The target was TlpA family protein disulfide reductase from a Gammaproteobacteria bacterium.

Target sequence: MISRRACLALPLLLAAAPAGAHHVQFEVLRPGDFAARVAARSGKAFLLVLWSLACEPCRPDLELLRELRRRHPAMPLALLSTDGVALQEAAGKVLLAHGLEHEANWIMVNRNNLGLREEIDPAWDGAVPRAYFYDASGRREAVAGPLERRRVEAWLASLEPAA

Starting minibinder: QKGKEYHFRIKIKNFKKNKKLIEKVLEYYRDLLGGYLEVEIDEDGMLDIRYYDENAKESKIRQLKDILIIINK

The predicted pose of the binder on its target:
Amino acid sequence: MISRRACLALPLLLAAAPAGAHHVQFEVLRPGDFAARVAARSGKAFLLVLWSLACEPCRPDLELLRELRRRHPAMPLALLSTDGVALQEAAGKVLLAHGLEHEANWIMVNRNNLGLREEIDPAWDGAVPRAYFYDASGRREAVAGPLERRRVEAWLASLEPAA
Amino acid sequence: QKGKEYHFRIKIKNFKKNKKLIEKVLEYYRDLLGGYLEVEIDEDGMLDIRYYDENAKESKIRQLKDILIIINK
């Protein structure tokens, strides 16, 4: 009898920090990781927002996302810092300042990792702000520049079941 | 555009605890800013920053100040 119980092992457990610890738990992205992270959300739409510490126009995006989380508790969101793990603590403090510490927060293994940029989107030059609107099938629309509230809210509305 | 000088001082709370984080942030921005970034830190954690901007990096020096304020909370 050949049992495939071996596929049950999930060695990668998300490190969870208590909410009261005021720390952000980042999931580190290395080259090769991006497709699996998107595939783990297969069957669900989500918004991927790319940002960095040096990105002044990213800050209004982070603030908008904080406001949208309050209005849309079920908003499917992931954030990806392009800063790299060396700046993880500083990136975390910025997320805390914008009330996003409990979101799905990803960070590149190092700053603007070229392999990850190509894996994410070969047409992307690495500039932030940048976002990807994924539908449930895994297809996506790329948006360069600041997020627009109307666009995100329209997209969120499109995720509601038709009655 | 001719060069422009920016100067600010900020007292870093718990400087010994935050020293490595502050140094990482300063190293990052020194690379981004180019030009003449001068940083002095005294034993009490008073950070004195002067930047002569020959590269049109005004938004980056403002961001550095903002991040230092956030870290200091």

Nothing was tested at the bench; all structures and effects on binding were predicted by a model.

The first mutant was S59->T + I70->V, both in binder helix 2. S59 had grazed target E56, and I70 had rested against target K93, V94 and A97. According to the model, the pair greatly decreased binding, and the starting design remained the parent. No reliable complex emerged, and neither replacement could be singled out.

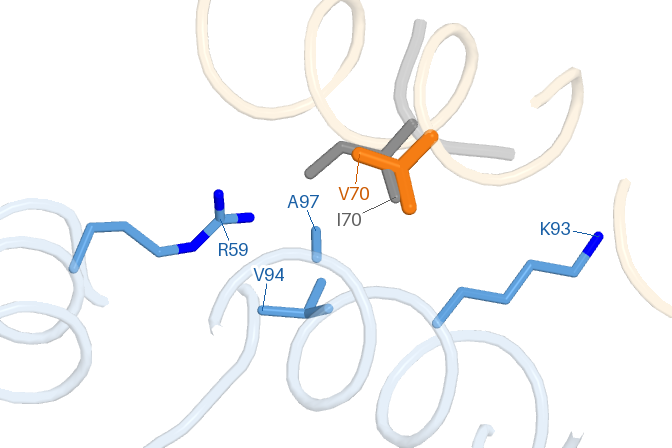
I70->V beside target R59, K93, V94 and A97, with the old side chain gray, the new one orange and target residues blue. The close-ups each come from a single predicted structure, whose polar contacts are dashed; the discussion ignores those that don't recur across predictions.

In L21->K + I67->M, L21 of helix 1 had lain against target E89, A90 and K93, and I67 of helix 2 against target L53. With these replacements, predicted binding fell sharply. The mutant could not be placed with confidence. A lysine near target K93 may have been repelled, though it was not tried alone.

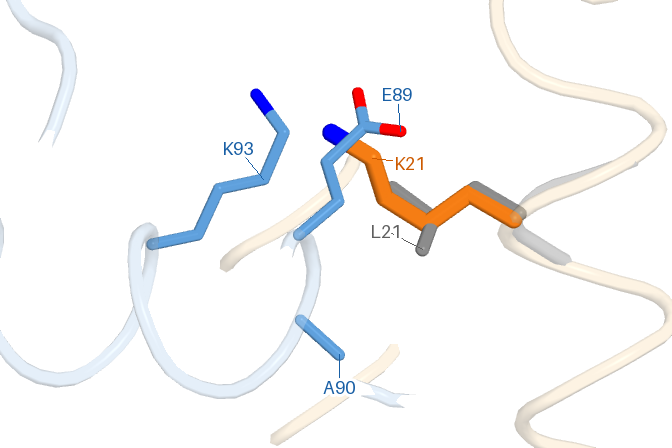
L21->K overlaid on the parent's pose, with target E89, A90 and K93.

D66->G removed a helix 2 aspartate that had formed a salt bridge with target R59. Bearing it, the binder was predicted to bind far less strongly. Its position on the target became uncertain. Glycine offers no charge and tends to loosen helices, and either could have mattered.

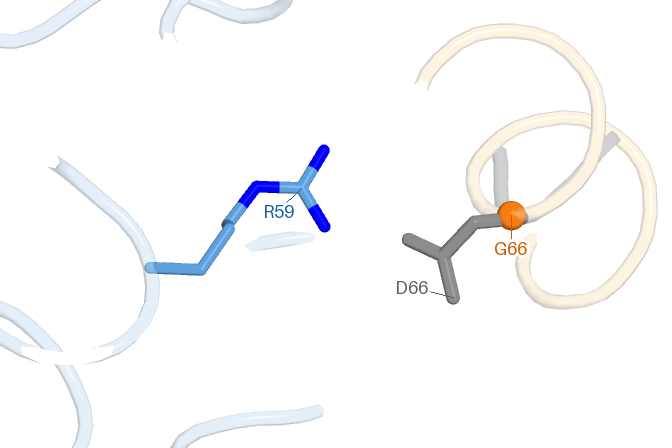
D66->G with target R59.

Q63->N shortened a helix 2 side chain that had hydrogen-bonded to the backbone of target A54 and touched target A54 and E56. It likely favored complex formation by a wide margin, and this mutant became the parent. N63 still met E56 but hydrogen-bonded to target R59 and the backbone of target L53, suggesting that the shorter amide fitted this site better. Binder S59 settled against target E56, and binder I71 against target A90. The gain came despite binder K17 nearing the like-charged target K93, and binder K60 and R62 losing their bonds to target A54 and E56, respectively.

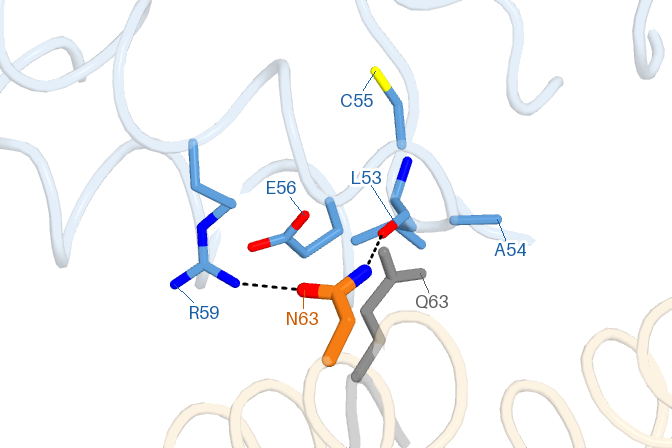
Q63->N with target L53, A54, C55, E56 and R59.

Y28->H changed a helix 1 ring that had leaned on target A54, L87 and R111. In the model, binding was about the same, and the parent was kept. Histidine gave up A54 but held L87 and R111, so a smaller ring apparently sufficed.

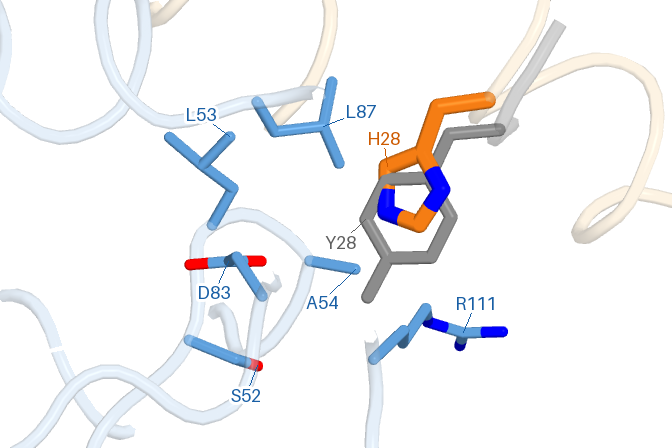
Y28->H among target residues including A54, L87 and R111.

D66->Y replaced an aspartate that by now only brushed target R59. Predicted binding went down. The tyrosine lay against R59 and hydrogen-bonded to target H98, but binder S59 slipped off target E56. The new contacts perhaps did not repay that shift or the lost negative charge.

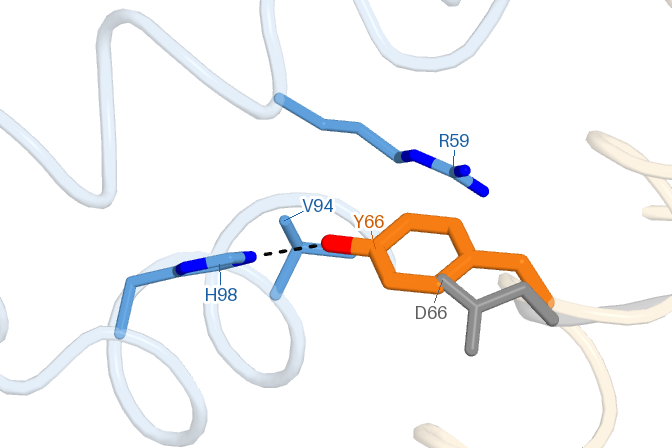
D66->Y with target R59, V94 and H98.

K24->Y altered a helix 1 residue in glancing contact with target A86 and L87. The mutant was expected to bind much less strongly. The tyrosine made the same faint contacts, and binder K17 moved away from target K93; neither observation explained the drop.

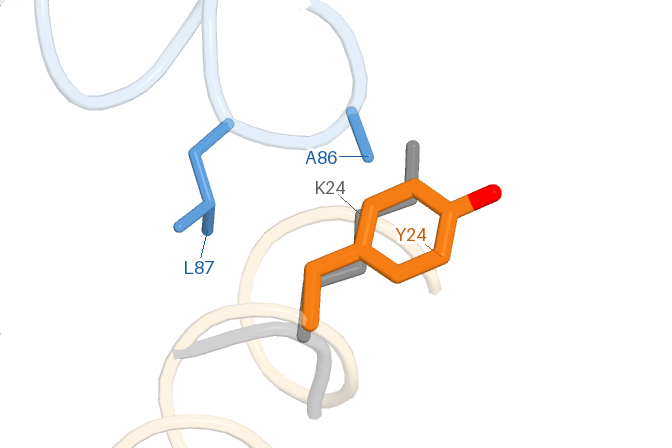
K24->Y with target A86 and L87.

In V25->K + I70->V, V25 of helix 1 had just reached target L87 and A90, while I70 had sat on target K93, V94 and A97. The pair likely disfavored complex formation severely. The model found no dependable arrangement. A charge beside nonpolar L87 and A90 was a plausible cause, but was not isolated.

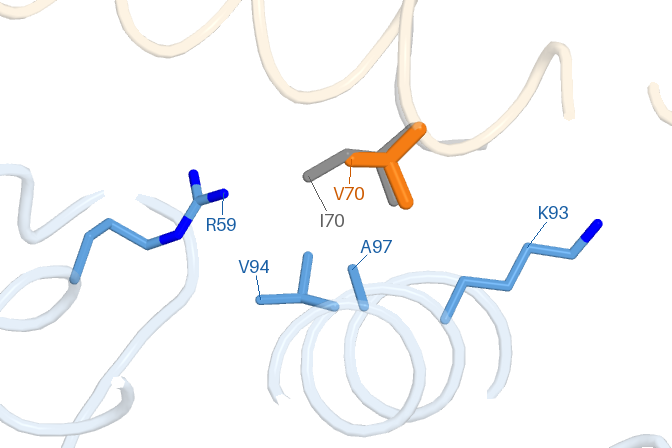
I70->V overlaid on the parent's pose, with target R59, K93, V94 and A97.

L32->V trimmed a helix 1 residue that had skimmed target A54. According to the model, binding was essentially unaffected, and the parent stayed. Valine sat more closely against A54, a small contact that seemed to add little.

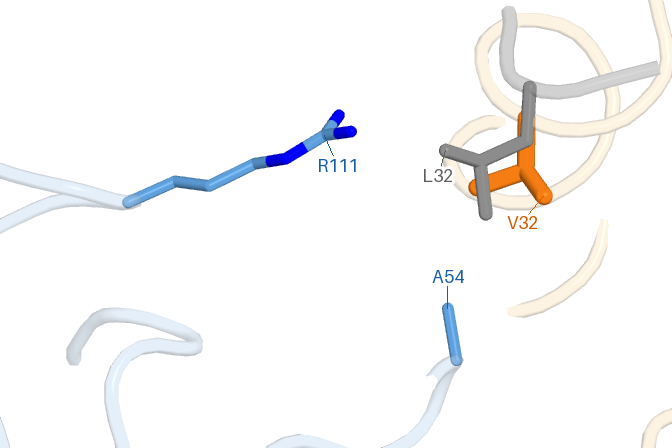
L32->V with target A54 and R111.

Y28->H + N72->A combined a change to the ring on target A54, L87 and R111 with one at a helix 2 position lacking any stable target contact. Predicted binding went up, and this mutant became the parent. H28 again kept L87 and R111, A72 made no lasting contact, and binder K17 left the vicinity of target K93. Since Y28->H alone had been neutral, N72->A probably made the difference, at least alongside H28, perhaps because alanine suits a helix better than asparagine.

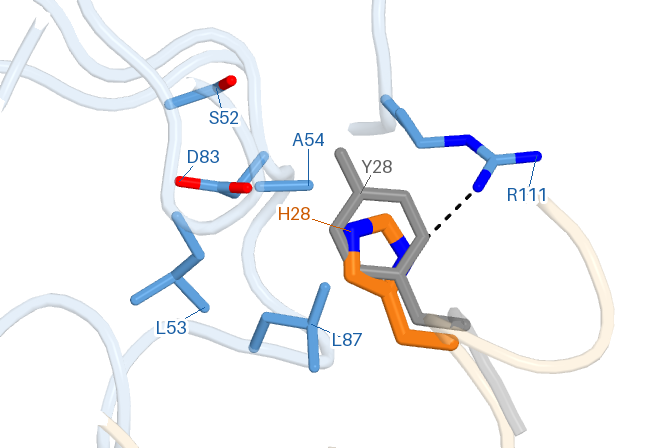
Y28->H among target residues including A54, L87 and R111.

S59->K replaced a serine that now both touched and hydrogen-bonded to target E56. With lysine there, the binder was predicted to bind less strongly. K59 still lay against E56, but lost the hydrogen bond and formed no salt bridge. A short hydroxyl seemed to serve better than a long, flexible opposite charge.

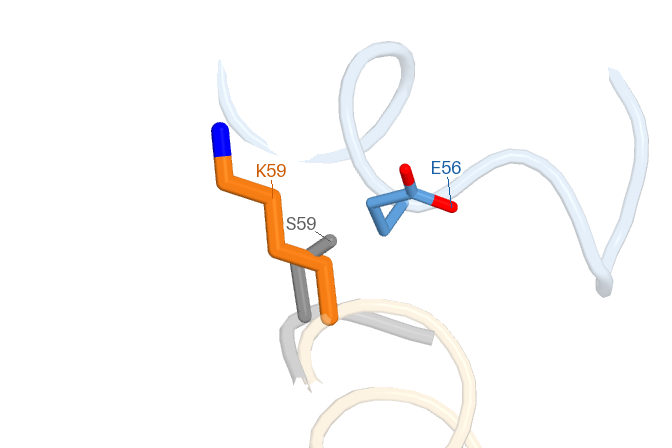
S59->K with target E56.

L21->V shortened the side chain resting on target E89, A90 and K93. It likely disfavored complex formation. Valine no longer reached K93, and binder S59, I67 and I70 lost their hold on target E56, L53 and K93, respectively. Binder N18 gained a hydrogen bond to target K93 and binder D66 a salt bridge to target R59, but these apparently could not offset the looser fit.

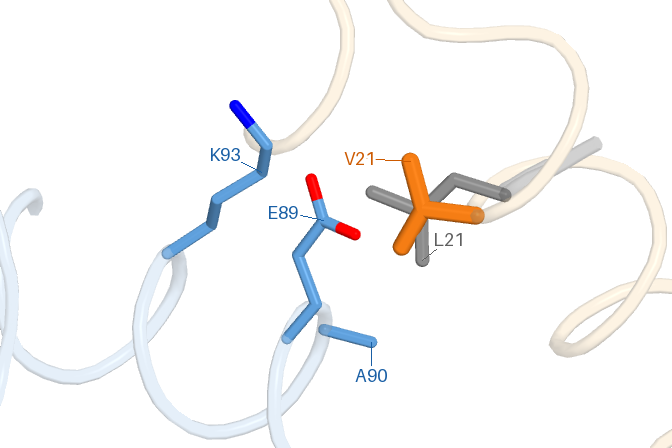
L21->V with target E89, A90 and K93.

In S59->K + I71->V, the serine had been bonded to target E56, and I71 of helix 2 had touched target A90 and K93. The model indicated decreased binding. V71 kept its contacts, and both its backbone and binder N18 hydrogen-bonded to target K93. K59 again lacked the bond to E56, and S59->K alone could have accounted for the decline.

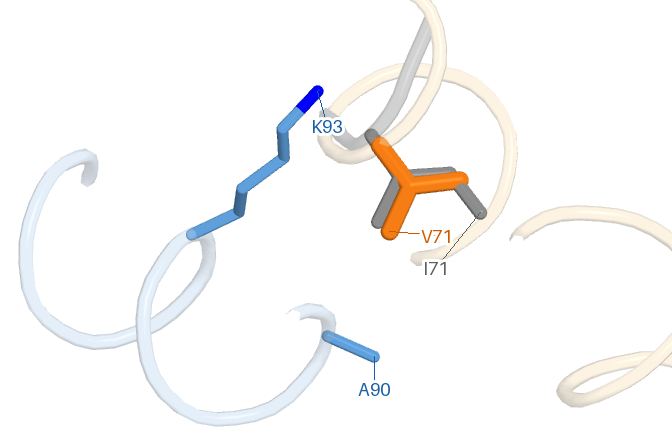
I71->V with target A90 and K93.

N63->R + I67->L changed the asparagine linking target L53, E56 and R59, and the isoleucine against target L53. Predicted binding dropped steeply. L67 still met L53, but R63 kept only the E56 contact, and binder S59 came away from E56. Binder N18 and the I71 backbone gained hydrogen bonds to target K93. Losing the asparagine's hydrogen bonds was the likeliest cause, although the replacements were not separated.

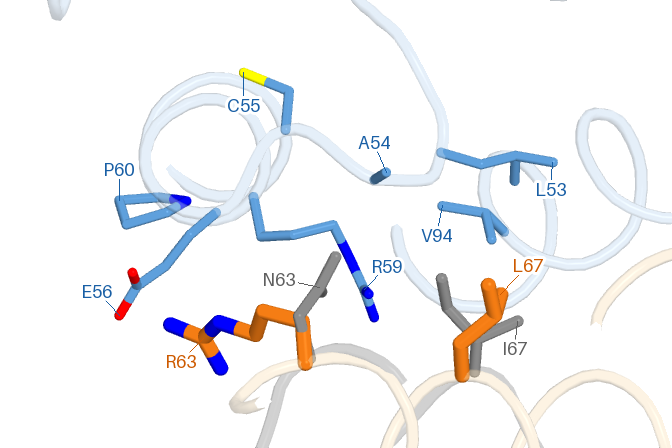
N63->R + I67->L among target residues including L53, E56 and R59.

In L32->I + I67->M, L32 had lightly touched target A54 and R111, and I67 had lain on target L53. This mutant was expected to bind less strongly. I32 changed little, while M67 left L53 for target A90 and V94. Binder Y29 bonded to the L53 backbone and binder N63 met A54, but N63 lost its bond to target R59, and binder I71 lost target A90 and K93. The longer methionine may have displaced helix 2.

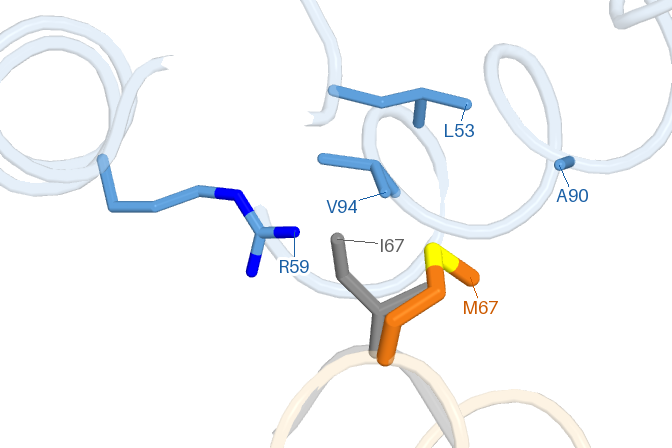
I67->M with target L53, R59, A90 and V94.

I70->V + K73->M altered the residue on target K93, V94 and A97, and the binder's terminal lysine, which had grazed K93. The pair likely left complex formation about unchanged, and the parent was retained. V70 preserved those contacts, while M73 made no persistent ones. Valine thus seemed tolerable here, hinting that the earlier losses with I70->V owed more to its partners or to the different parents.

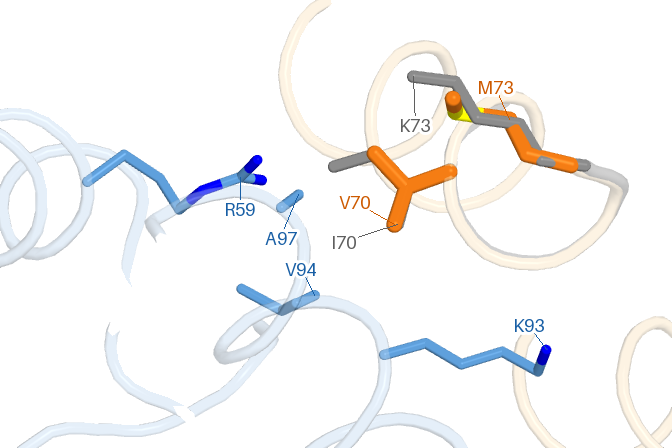
I70->V + K73->M with target R59, K93, V94 and A97.

The best design carried Y28->H + Q63->N + N72->A. It was predicted to bind far better than the start, with a confidently modelled interface.

Final sequence: QKGKEYHFRIKIKNFKKNKKLIEKVLEHYRDLLGGYLEVEIDEDGMLDIRYYDENAKESKIRNLKDILIIIAK

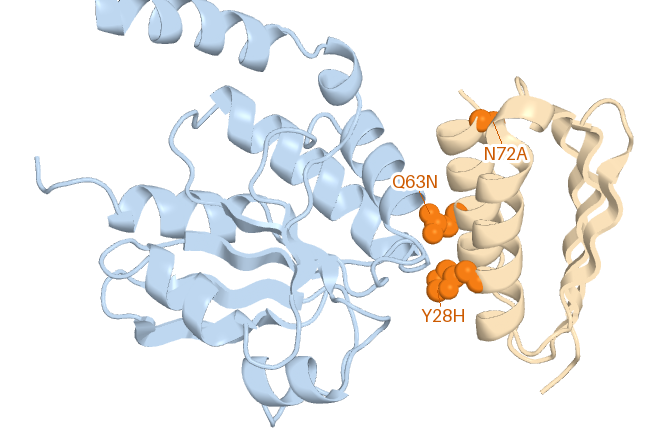
The final complex, with the target pale blue, the binder pale orange and side chains differing from the start as orange spheres.

Overall, the predictions favored short polar side chains facing target L53 to R59: asparagine at binder position 63, bonding to R59 and the L53 backbone, and serine at 59, bonding to E56, with binder K60 supplying a salt bridge to E56. Nonpolar binder residues carried much of the rest, with I67 on target L53, and L21, I70 and I71 along the target helix from E89 to A97. A ring at binder position 28, histidine or tyrosine, covered target L87 and R111, and binder Y29 met target A54. Aspartate was preferred at binder position 66, and alanine probably helped at 72.

The predictions argued against lysine at binder position 59, valine at 21, tyrosine at 24, and glycine or tyrosine at 66. On the weaker evidence of paired replacements, they also disfavored lysine at 21 or 25, arginine at 63 and methionine at 67. New hydrogen bonds to target K93 or H98 did not rescue mutants that loosened the contacts around target E56.